# A nanobody against a BrnT family toxin

An isoleucine on a β-strand is the landmark of this site on a BrnT family toxin from Alphaproteobacteria. The starting nanobody reaches it with all three binding loops (CDRs), touching its side chain and hydrogen-bonding to its backbone. Every structure and outcome here is a computational prediction, and none has been measured.

Target: MFEWDEKKNRSCKEERGFDFSIVHDFDFATAVIFADDRKDYGEIRYKAYNMIAGVLYNVVFTLRGQNLRIISIRRVHEKEGKRYGF

Starting nanobody: QVQLQESGGGLVQAGGSLRLSCAASEHTDSIMLVGWFRQAPGKEREFVAAINVLFGKTYYADSVKGRFTISRDNAKRTQYLQMSSLKPEDTAVYYCAAALRSRYPRSAEEYDYWGQGTQVTVSS

In silico complex, binder last:
Amino acid sequence: MFEWDEKKNRSCKEERGFDFSIVHDFDFATAVIFADDRKDYGEIRYKAYNMIAGVLYNVVFTLRGQNLRIISIRRVHEKEGKRYGF
Amino acid sequence: QVQLQESGGGLVQAGGSLRLSCAASEHTDSIMLVGWFRQAPGKEREFVAAINVLFGKTYYADSVKGRFTISRDNAKRTQYLQMSSLKPEDTAVYYCAAALRSRYPRSAEEYDYWGQGTQVTVSS
Repeated sequence: MFEWDEKKNRSCKEERGFDFSIVHDFDFATAVIFADDRKDYGEIRYKAYNMIAGVLYNVVFTLRGQNLRIISIRRVHEKEGKRYGF
Repeated sequence: QVQLQESGGGLVQAGGSLRLSCAASEHTDSIMLVGWFRQAPGKEREFVAAINVLFGKTYYADSVKGRFTISRDNAKRTQYLQMSSLKPEDTAVYYCAAALRSRYPRSAEEYDYWGQGTQVTVSS
């Protein structure tokens, strides 16, 4: 279901204190999701916002067949969260 | 710009069935929600059904649960509303809609693009 670049996964853990496996607790079905209109060649990126255990996250991902490929995950500051209704 | 075109409306007897289709003209990769709303004469436009494009979660108004089914063929960029056990109160113009965000599937304000509407008339 999920896939990612392990180098980016390790960098997330080192820089932010969590790795991409936190995405298993992320509810995409109720997330605020929209496409990033900037195209990477042949691939559209999506941004999803939702809470995990009371903390707001931004997940950037692409679609790879039946998998979600996770590009990045970060915590979202209060000001940005209010822009998306959180 | 995305243009939506409904088809499949018409006259049907109570208890009958009808299938509405809605095709998008282009660029559906940015669409996160697709849905159907309806408006009867003298009434406000009301939510009927919606489906999340990426994950397939469906949403229905209480008045249509168990009778209507929304589905989407992503390869054809087409959504469908299968209507069964139709009642005279289902008579309305049905509008196809699409949204760039997925947060509020039941709210008309969430939807960015609208079709022209197709008439469904259910006779008693």

Residues are numbered sequentially along each chain, without an antibody numbering scheme. Substitutions are always in the nanobody, and each mutant is compared with its parent, the best design up to that point.

## 1. M32L and N52T

With M32L in CDR1 and N52T in CDR2, the modelled interface improves, and this mutant becomes the parent. L32 keeps methionine's contacts with target I33, F34 and Y46 and also reaches A35. T52 gives up asparagine's faint contact with target A29. Elsewhere, nanobody R101 now meets target F34, while R103 loses a hydrogen bond to the target's Y84 backbone. Neither substitution can take the credit alone.

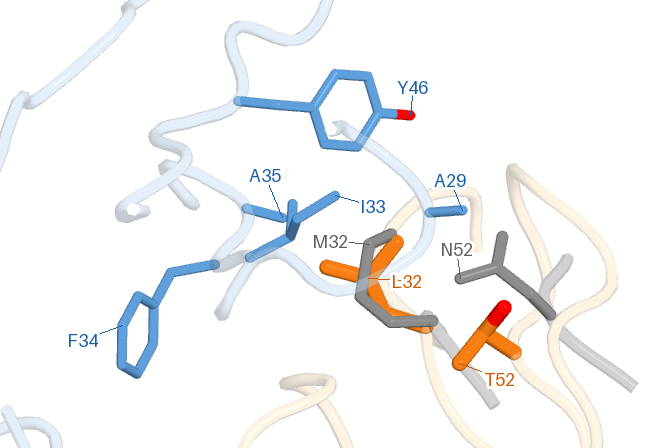
M32L and N52T near target A29, I33, F34, A35 and Y46, with old side chains in gray, new ones in orange and target residues in blue. Each close-up shows one of several predicted models, with close polar atoms joined by dashes; the text goes by what most predictions agree on, which may be fewer bonds.

## 2. F55L

The F55L mutant, altered in CDR2, is far less likely to bind, by the model, and is dropped. The parent's phenylalanine sits among target F28, A29, I33, F61 and L68, a hydrophobic pocket. With leucine the model cannot place the nanobody reliably. Hydrophobicity alone seems insufficient: the pocket probably needs the ring's size and flat face.

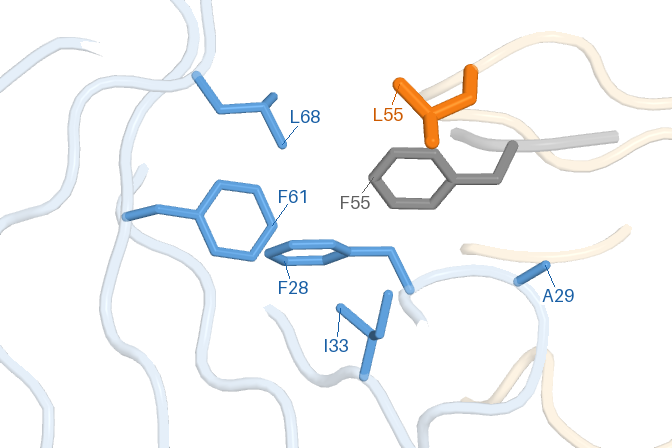
F55L with target F28, A29, I33, F61 and L68.

## 3. R103Y

R103Y in CDR3 is predicted to bind more weakly, so arginine stays. Both side chains lie against target V32 and Y84, and tyrosine even adds a hydrogen bond to the target's R83 backbone. The contacts do not explain the decline, though arginine's charge or flexibility may matter.

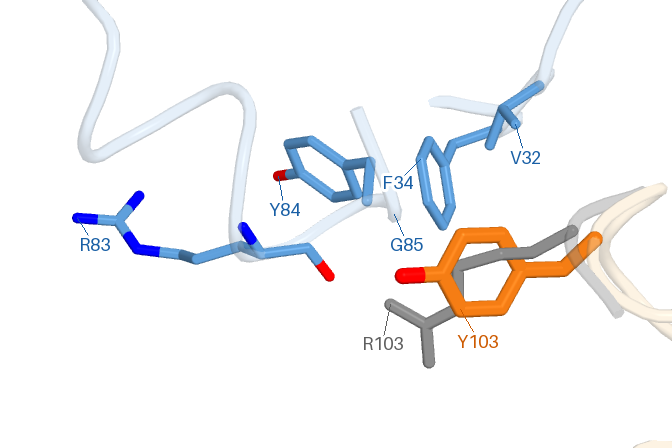
R103Y with target V32, F34, R83, Y84 and G85.

## 4. L32Y

After L32Y the modelled interface deteriorates sharply, and the parent is kept. Leucine nestles against target I33, F34, A35 and Y46, whereas the tyrosine mutant has no dependable pose. A rigid ring with a polar tip is probably too bulky for this space.

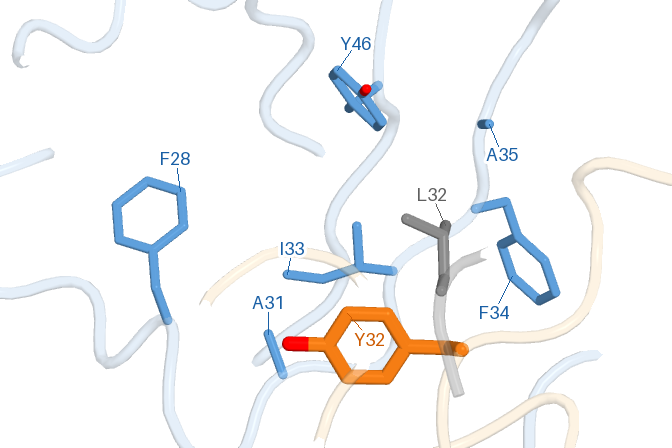
L32Y with target F28, A31, I33, F34, A35 and Y46.

## 5. L54T

The CDR2 substitution L54T is predicted to bind much more weakly and is set aside. Leucine rests on the rings of target Y46 and F61, and with threonine no convincing complex emerges. The shorter side chain may fall short of those rings while bringing a hydroxyl into a nonpolar spot.

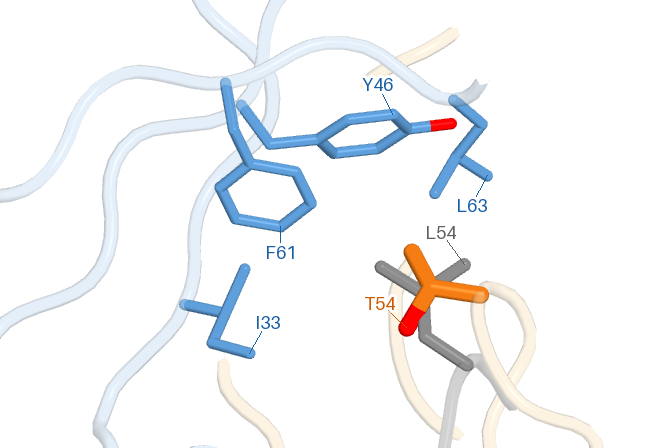
L54T with target I33, Y46, F61 and L63.

## 6. D29V and Y59K

Combining D29V in CDR1 with Y59K in CDR2 gives a mutant that is less likely to bind, by the model, and neither is retained. Nanobody D29 touches target I44, and Y59 grazes target A29. Neither replacement holds a consistent contact, so valine brings no hydrophobic gain beside I44. The cost could come from either substitution or both.

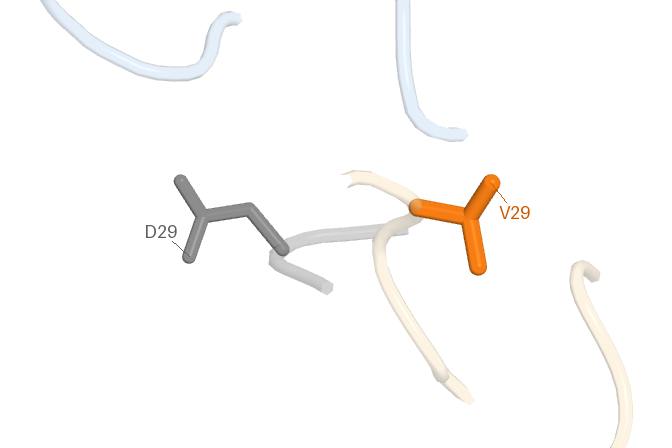
D29V, with the old binder laid onto the new pose and no target residue near enough to draw.

## 7. Y104V

Y104V in CDR3 leaves predicted binding about the same, and the parent stands. Tyrosine hydrogen-bonds to the backbone of target G85, while valine makes no lasting contact. That bond appears dispensable, perhaps because water can serve the same role at the edge of an interface.

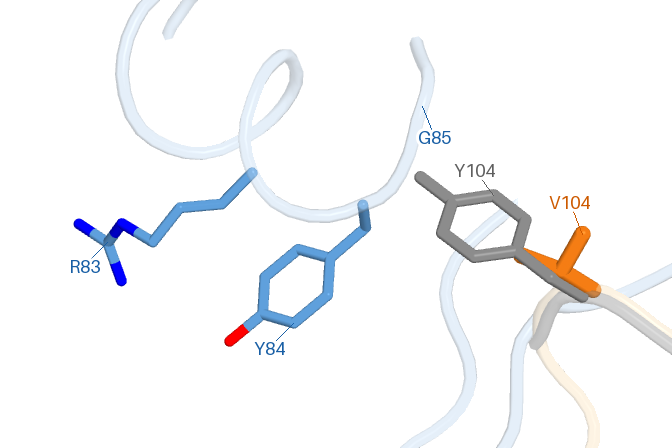
Y104V with target R83, Y84 and G85.

## 8. S102D

The modelled interface deteriorates with S102D in CDR3, which is discarded. Serine pairs its main chain with that of target I33, and its side chain bonds to the same backbone. Aspartate still touches I33 and bonds to its backbone, but the main-chain pairing disappears, as does nanobody R103's contact with target Y84. A carboxylate cannot donate a hydrogen bond as a hydroxyl does, and may push the loop out of position.

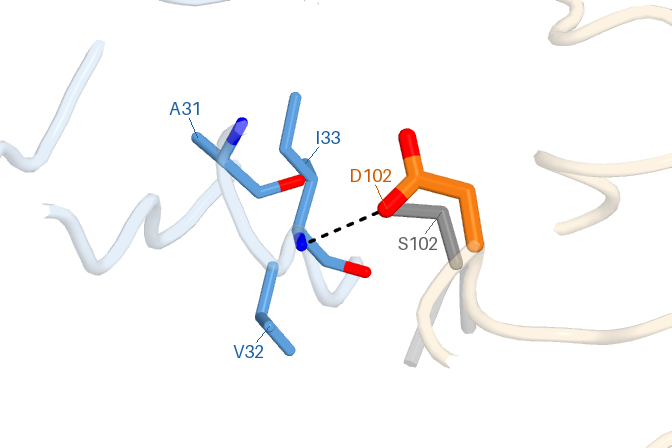
S102D with target A31, V32 and I33.

## 9. S102T

S102T is predicted to bind more tightly and becomes the parent. Threonine preserves both kinds of hydrogen bond to target I33 and adds one to the backbone of target A31. Serine makes that bond in the starting design but not in the immediate parent, so threonine's branched side chain may simply hold the hydroxyl in place more steadily.

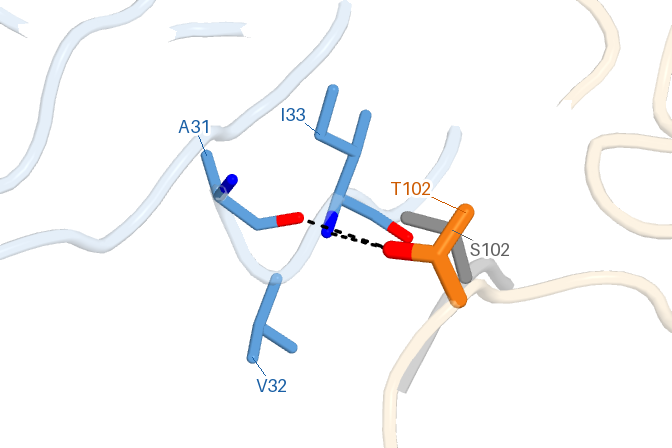
S102T with target A31, V32 and I33.

## 10. L100M

With L100M in CDR3 the modelled interface is essentially unchanged, and leucine remains. Leucine only brushes target F34 and A35, and methionine brushes these and I33. Nanobody D29 also regains a backbone hydrogen bond to target Y46, seen in the starting design, without evident benefit. Position 100 seems too peripheral for this conservative exchange to matter.

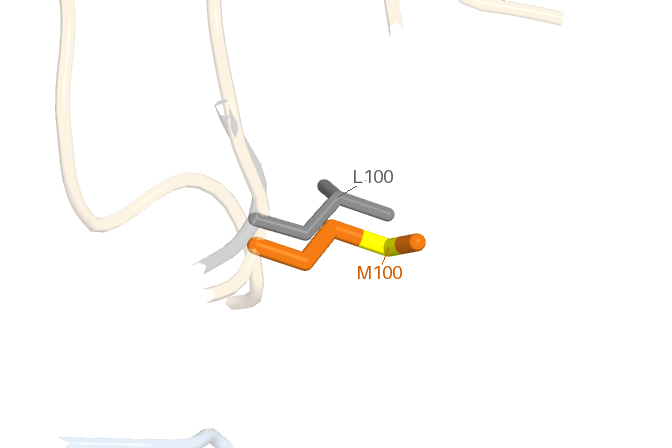
L100M, with no target residue close enough to be drawn.

## 11. L32V and L54M

The mutant carrying L32V and L54M is about as likely to bind as the parent, by the model, and is not taken forward. The smaller V32 keeps target Y46 but loses I33 and F34. The longer M54 keeps target Y46 and F61 and extends to I33 and L63.

Nanobody F55 loses target F61, while backbone hydrogen bonds appear from nanobody D29 to target Y46 and from nanobody L100 to target A35. Gains and losses may cancel, but the pair does not show that either substitution is neutral alone.

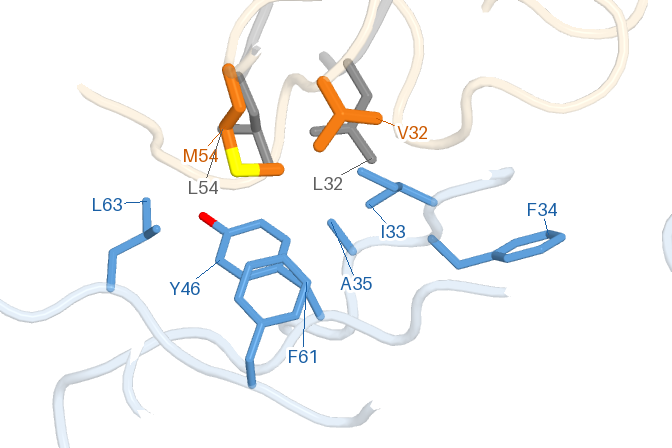
L54M and L32V with target I33, F34, A35, Y46, F61 and L63.

## 12. L32M

L32M, a return to the starting residue, makes no real difference to predicted binding, so leucine stays. Both side chains meet target I33, F34 and Y46, as suits their similar size and hydrophobicity. This suggests that the first mutant's gain is not due to leucine alone, although the background now includes T102.

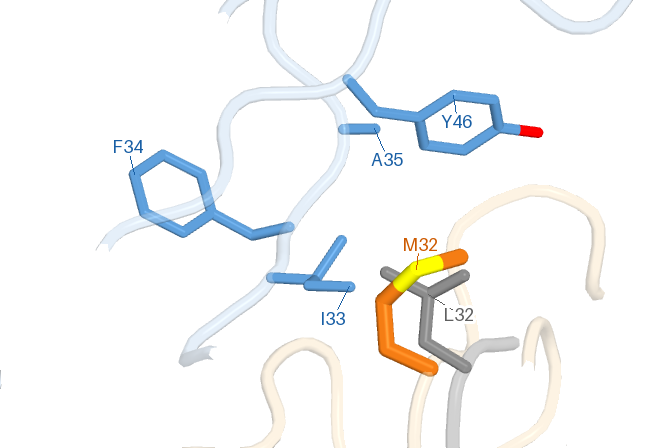
L32M with target I33, F34, A35 and Y46.

## 13. D29E

The modelled interface holds steady with D29E, and the parent is unchanged. Glutamate touches target I44 just as aspartate does. The position evidently has room for an extra methylene when the negative charge is kept, but gains nothing from the reach.

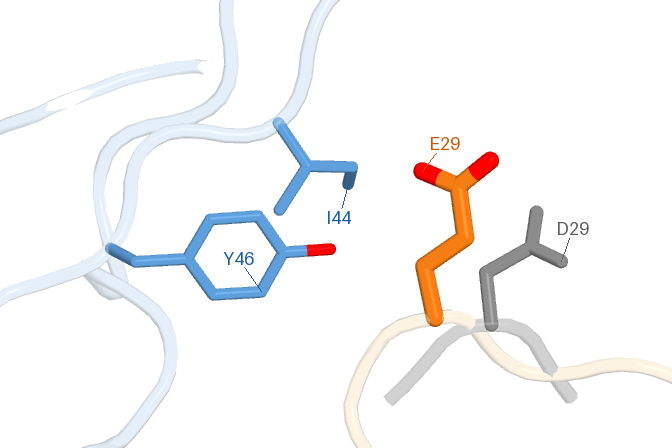
D29E with target I44 and Y46.

## 14. L32S

By the model, L32S is much less likely to bind, and it goes no further. Leucine covers target I33, F34 and Y46, whereas the serine mutant cannot be positioned with confidence. A small polar side chain probably leaves this greasy patch unfilled. Taken with tyrosine, methionine and valine, the result points to a need for a moderately sized aliphatic residue.

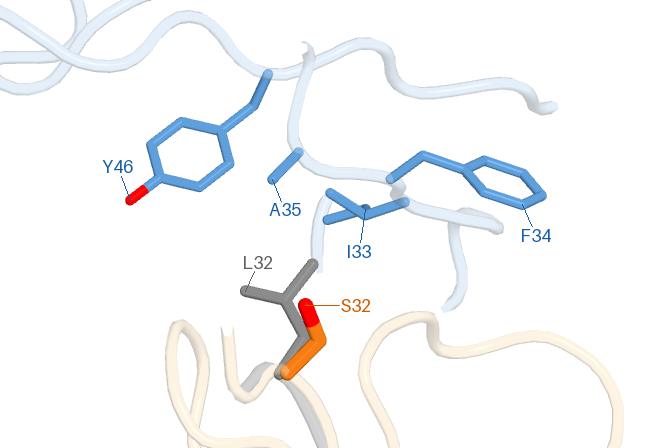
L32S, laid onto the earlier design's pose, with target I33, F34, A35 and Y46.

## 15. R101I

R101I in CDR3 is predicted to bind much more tightly, and the mutant takes over as parent. Arginine touches only target F34, while isoleucine fits against V32, F34 and Y84. These side chains offer a largely nonpolar surface, which a compact hydrocarbon can probably cover without the cost of stripping water from a charged group.

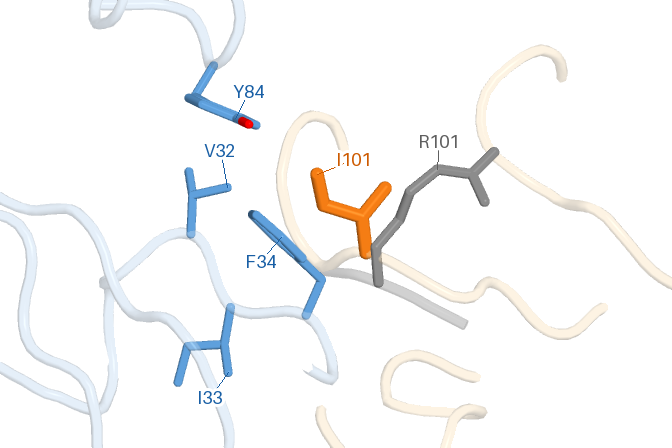
R101I with target V32, I33, F34 and Y84.

## 16. F55D

F55D makes the modelled interface deteriorate severely and is rejected. The ring's contacts with target F28, A29, I33, F61 and L68 give way to an uncertain pose. Aspartate would both underfill the pocket and bury a charge in it. Since leucine also fares badly, losing the ring may be explanation enough.

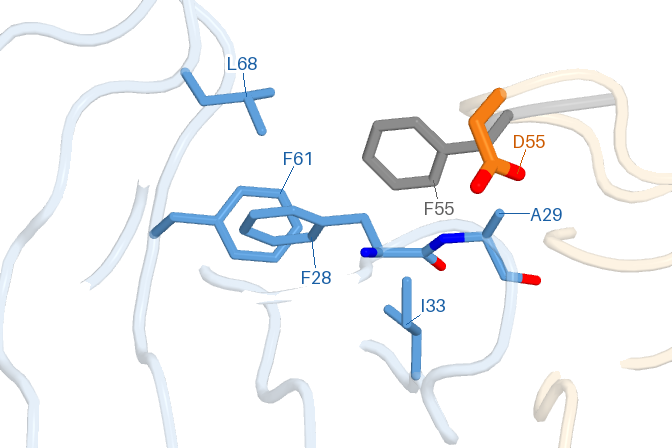
F55D with target F28, A29, I33, F61 and L68.

## 17. T102D

The T102D mutant is predicted to bind more weakly, and threonine is retained. Aspartate keeps the main-chain pairing with target I33 but loses the side-chain bonds to the A31 and I33 backbone. Nanobody I101 also loses target V32 and F34, and F55 loses target A29. The details differ from S102D, yet both suggest that a carboxylate here unsettles neighbouring contacts.

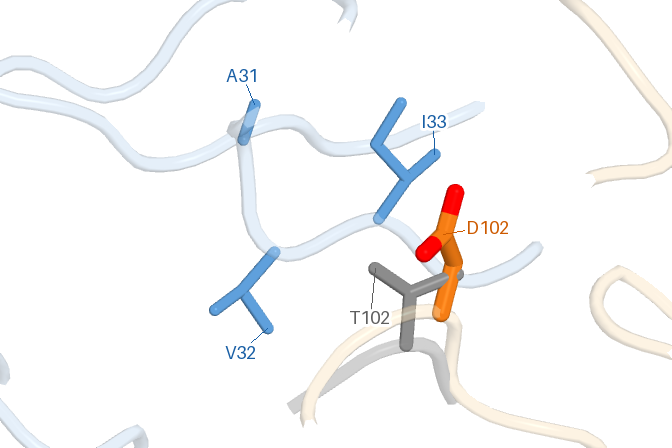
T102D with target A31, V32 and I33.

## The resulting design

The best design is the mutant from trial 15, carrying M32L, N52T, R101I and S102T. It is predicted to bind far more tightly than the starting nanobody, with a confidently modelled interface.

Final nanobody: QVQLQESGGGLVQAGGSLRLSCAASEHTDSILLVGWFRQAPGKEREFVAAITVLFGKTYYADSVKGRFTISRDNAKRTQYLQMSSLKPEDTAVYYCAAALITRYPRSAEEYDYWGQGTQVTVSS

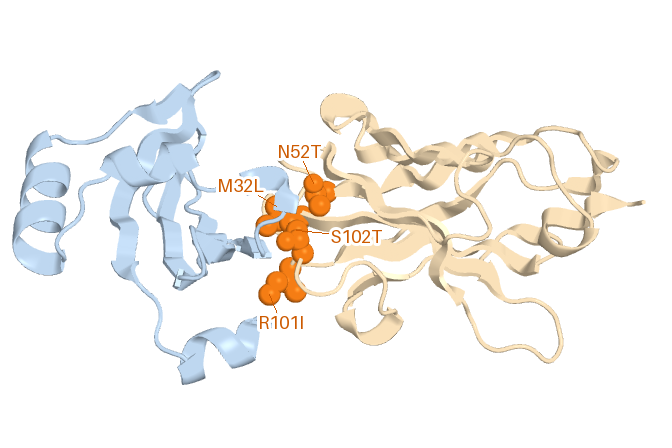
The final complex, with the target in pale blue, the nanobody in pale orange and side chains that differ from the start as orange spheres.

## What this target wants from a binder

The predictions favor hydrophobic coverage on both sides of the target strand running from V32 to A35, together with hydrogen bonds to its backbone. On the I33 side, they favor phenylalanine at nanobody position 55, filling the pocket of target F28, A29, I33, F61 and L68. Position 54 suits a long nonpolar side chain against target Y46 and F61: leucine, or possibly methionine, tried only alongside L32V. Position 32 takes leucine or methionine against target I33, F34 and Y46.

In CDR3, the model prefers isoleucine at 101, covering target V32, F34 and Y84, and a small hydroxyl residue at 102, best of all threonine, bonding to the target's A31 and I33 backbone. Arginine is preferred to tyrosine at 103. Positions 29, 100 and 104 look more forgiving, accepting glutamate, methionine and valine respectively, though without predicted gain.

The predictions argue most strongly against leucine or aspartate at 55, threonine at 54, and tyrosine or serine at 32. They also disfavor arginine at 101, aspartate at 102 and the pairing of D29V with Y59K.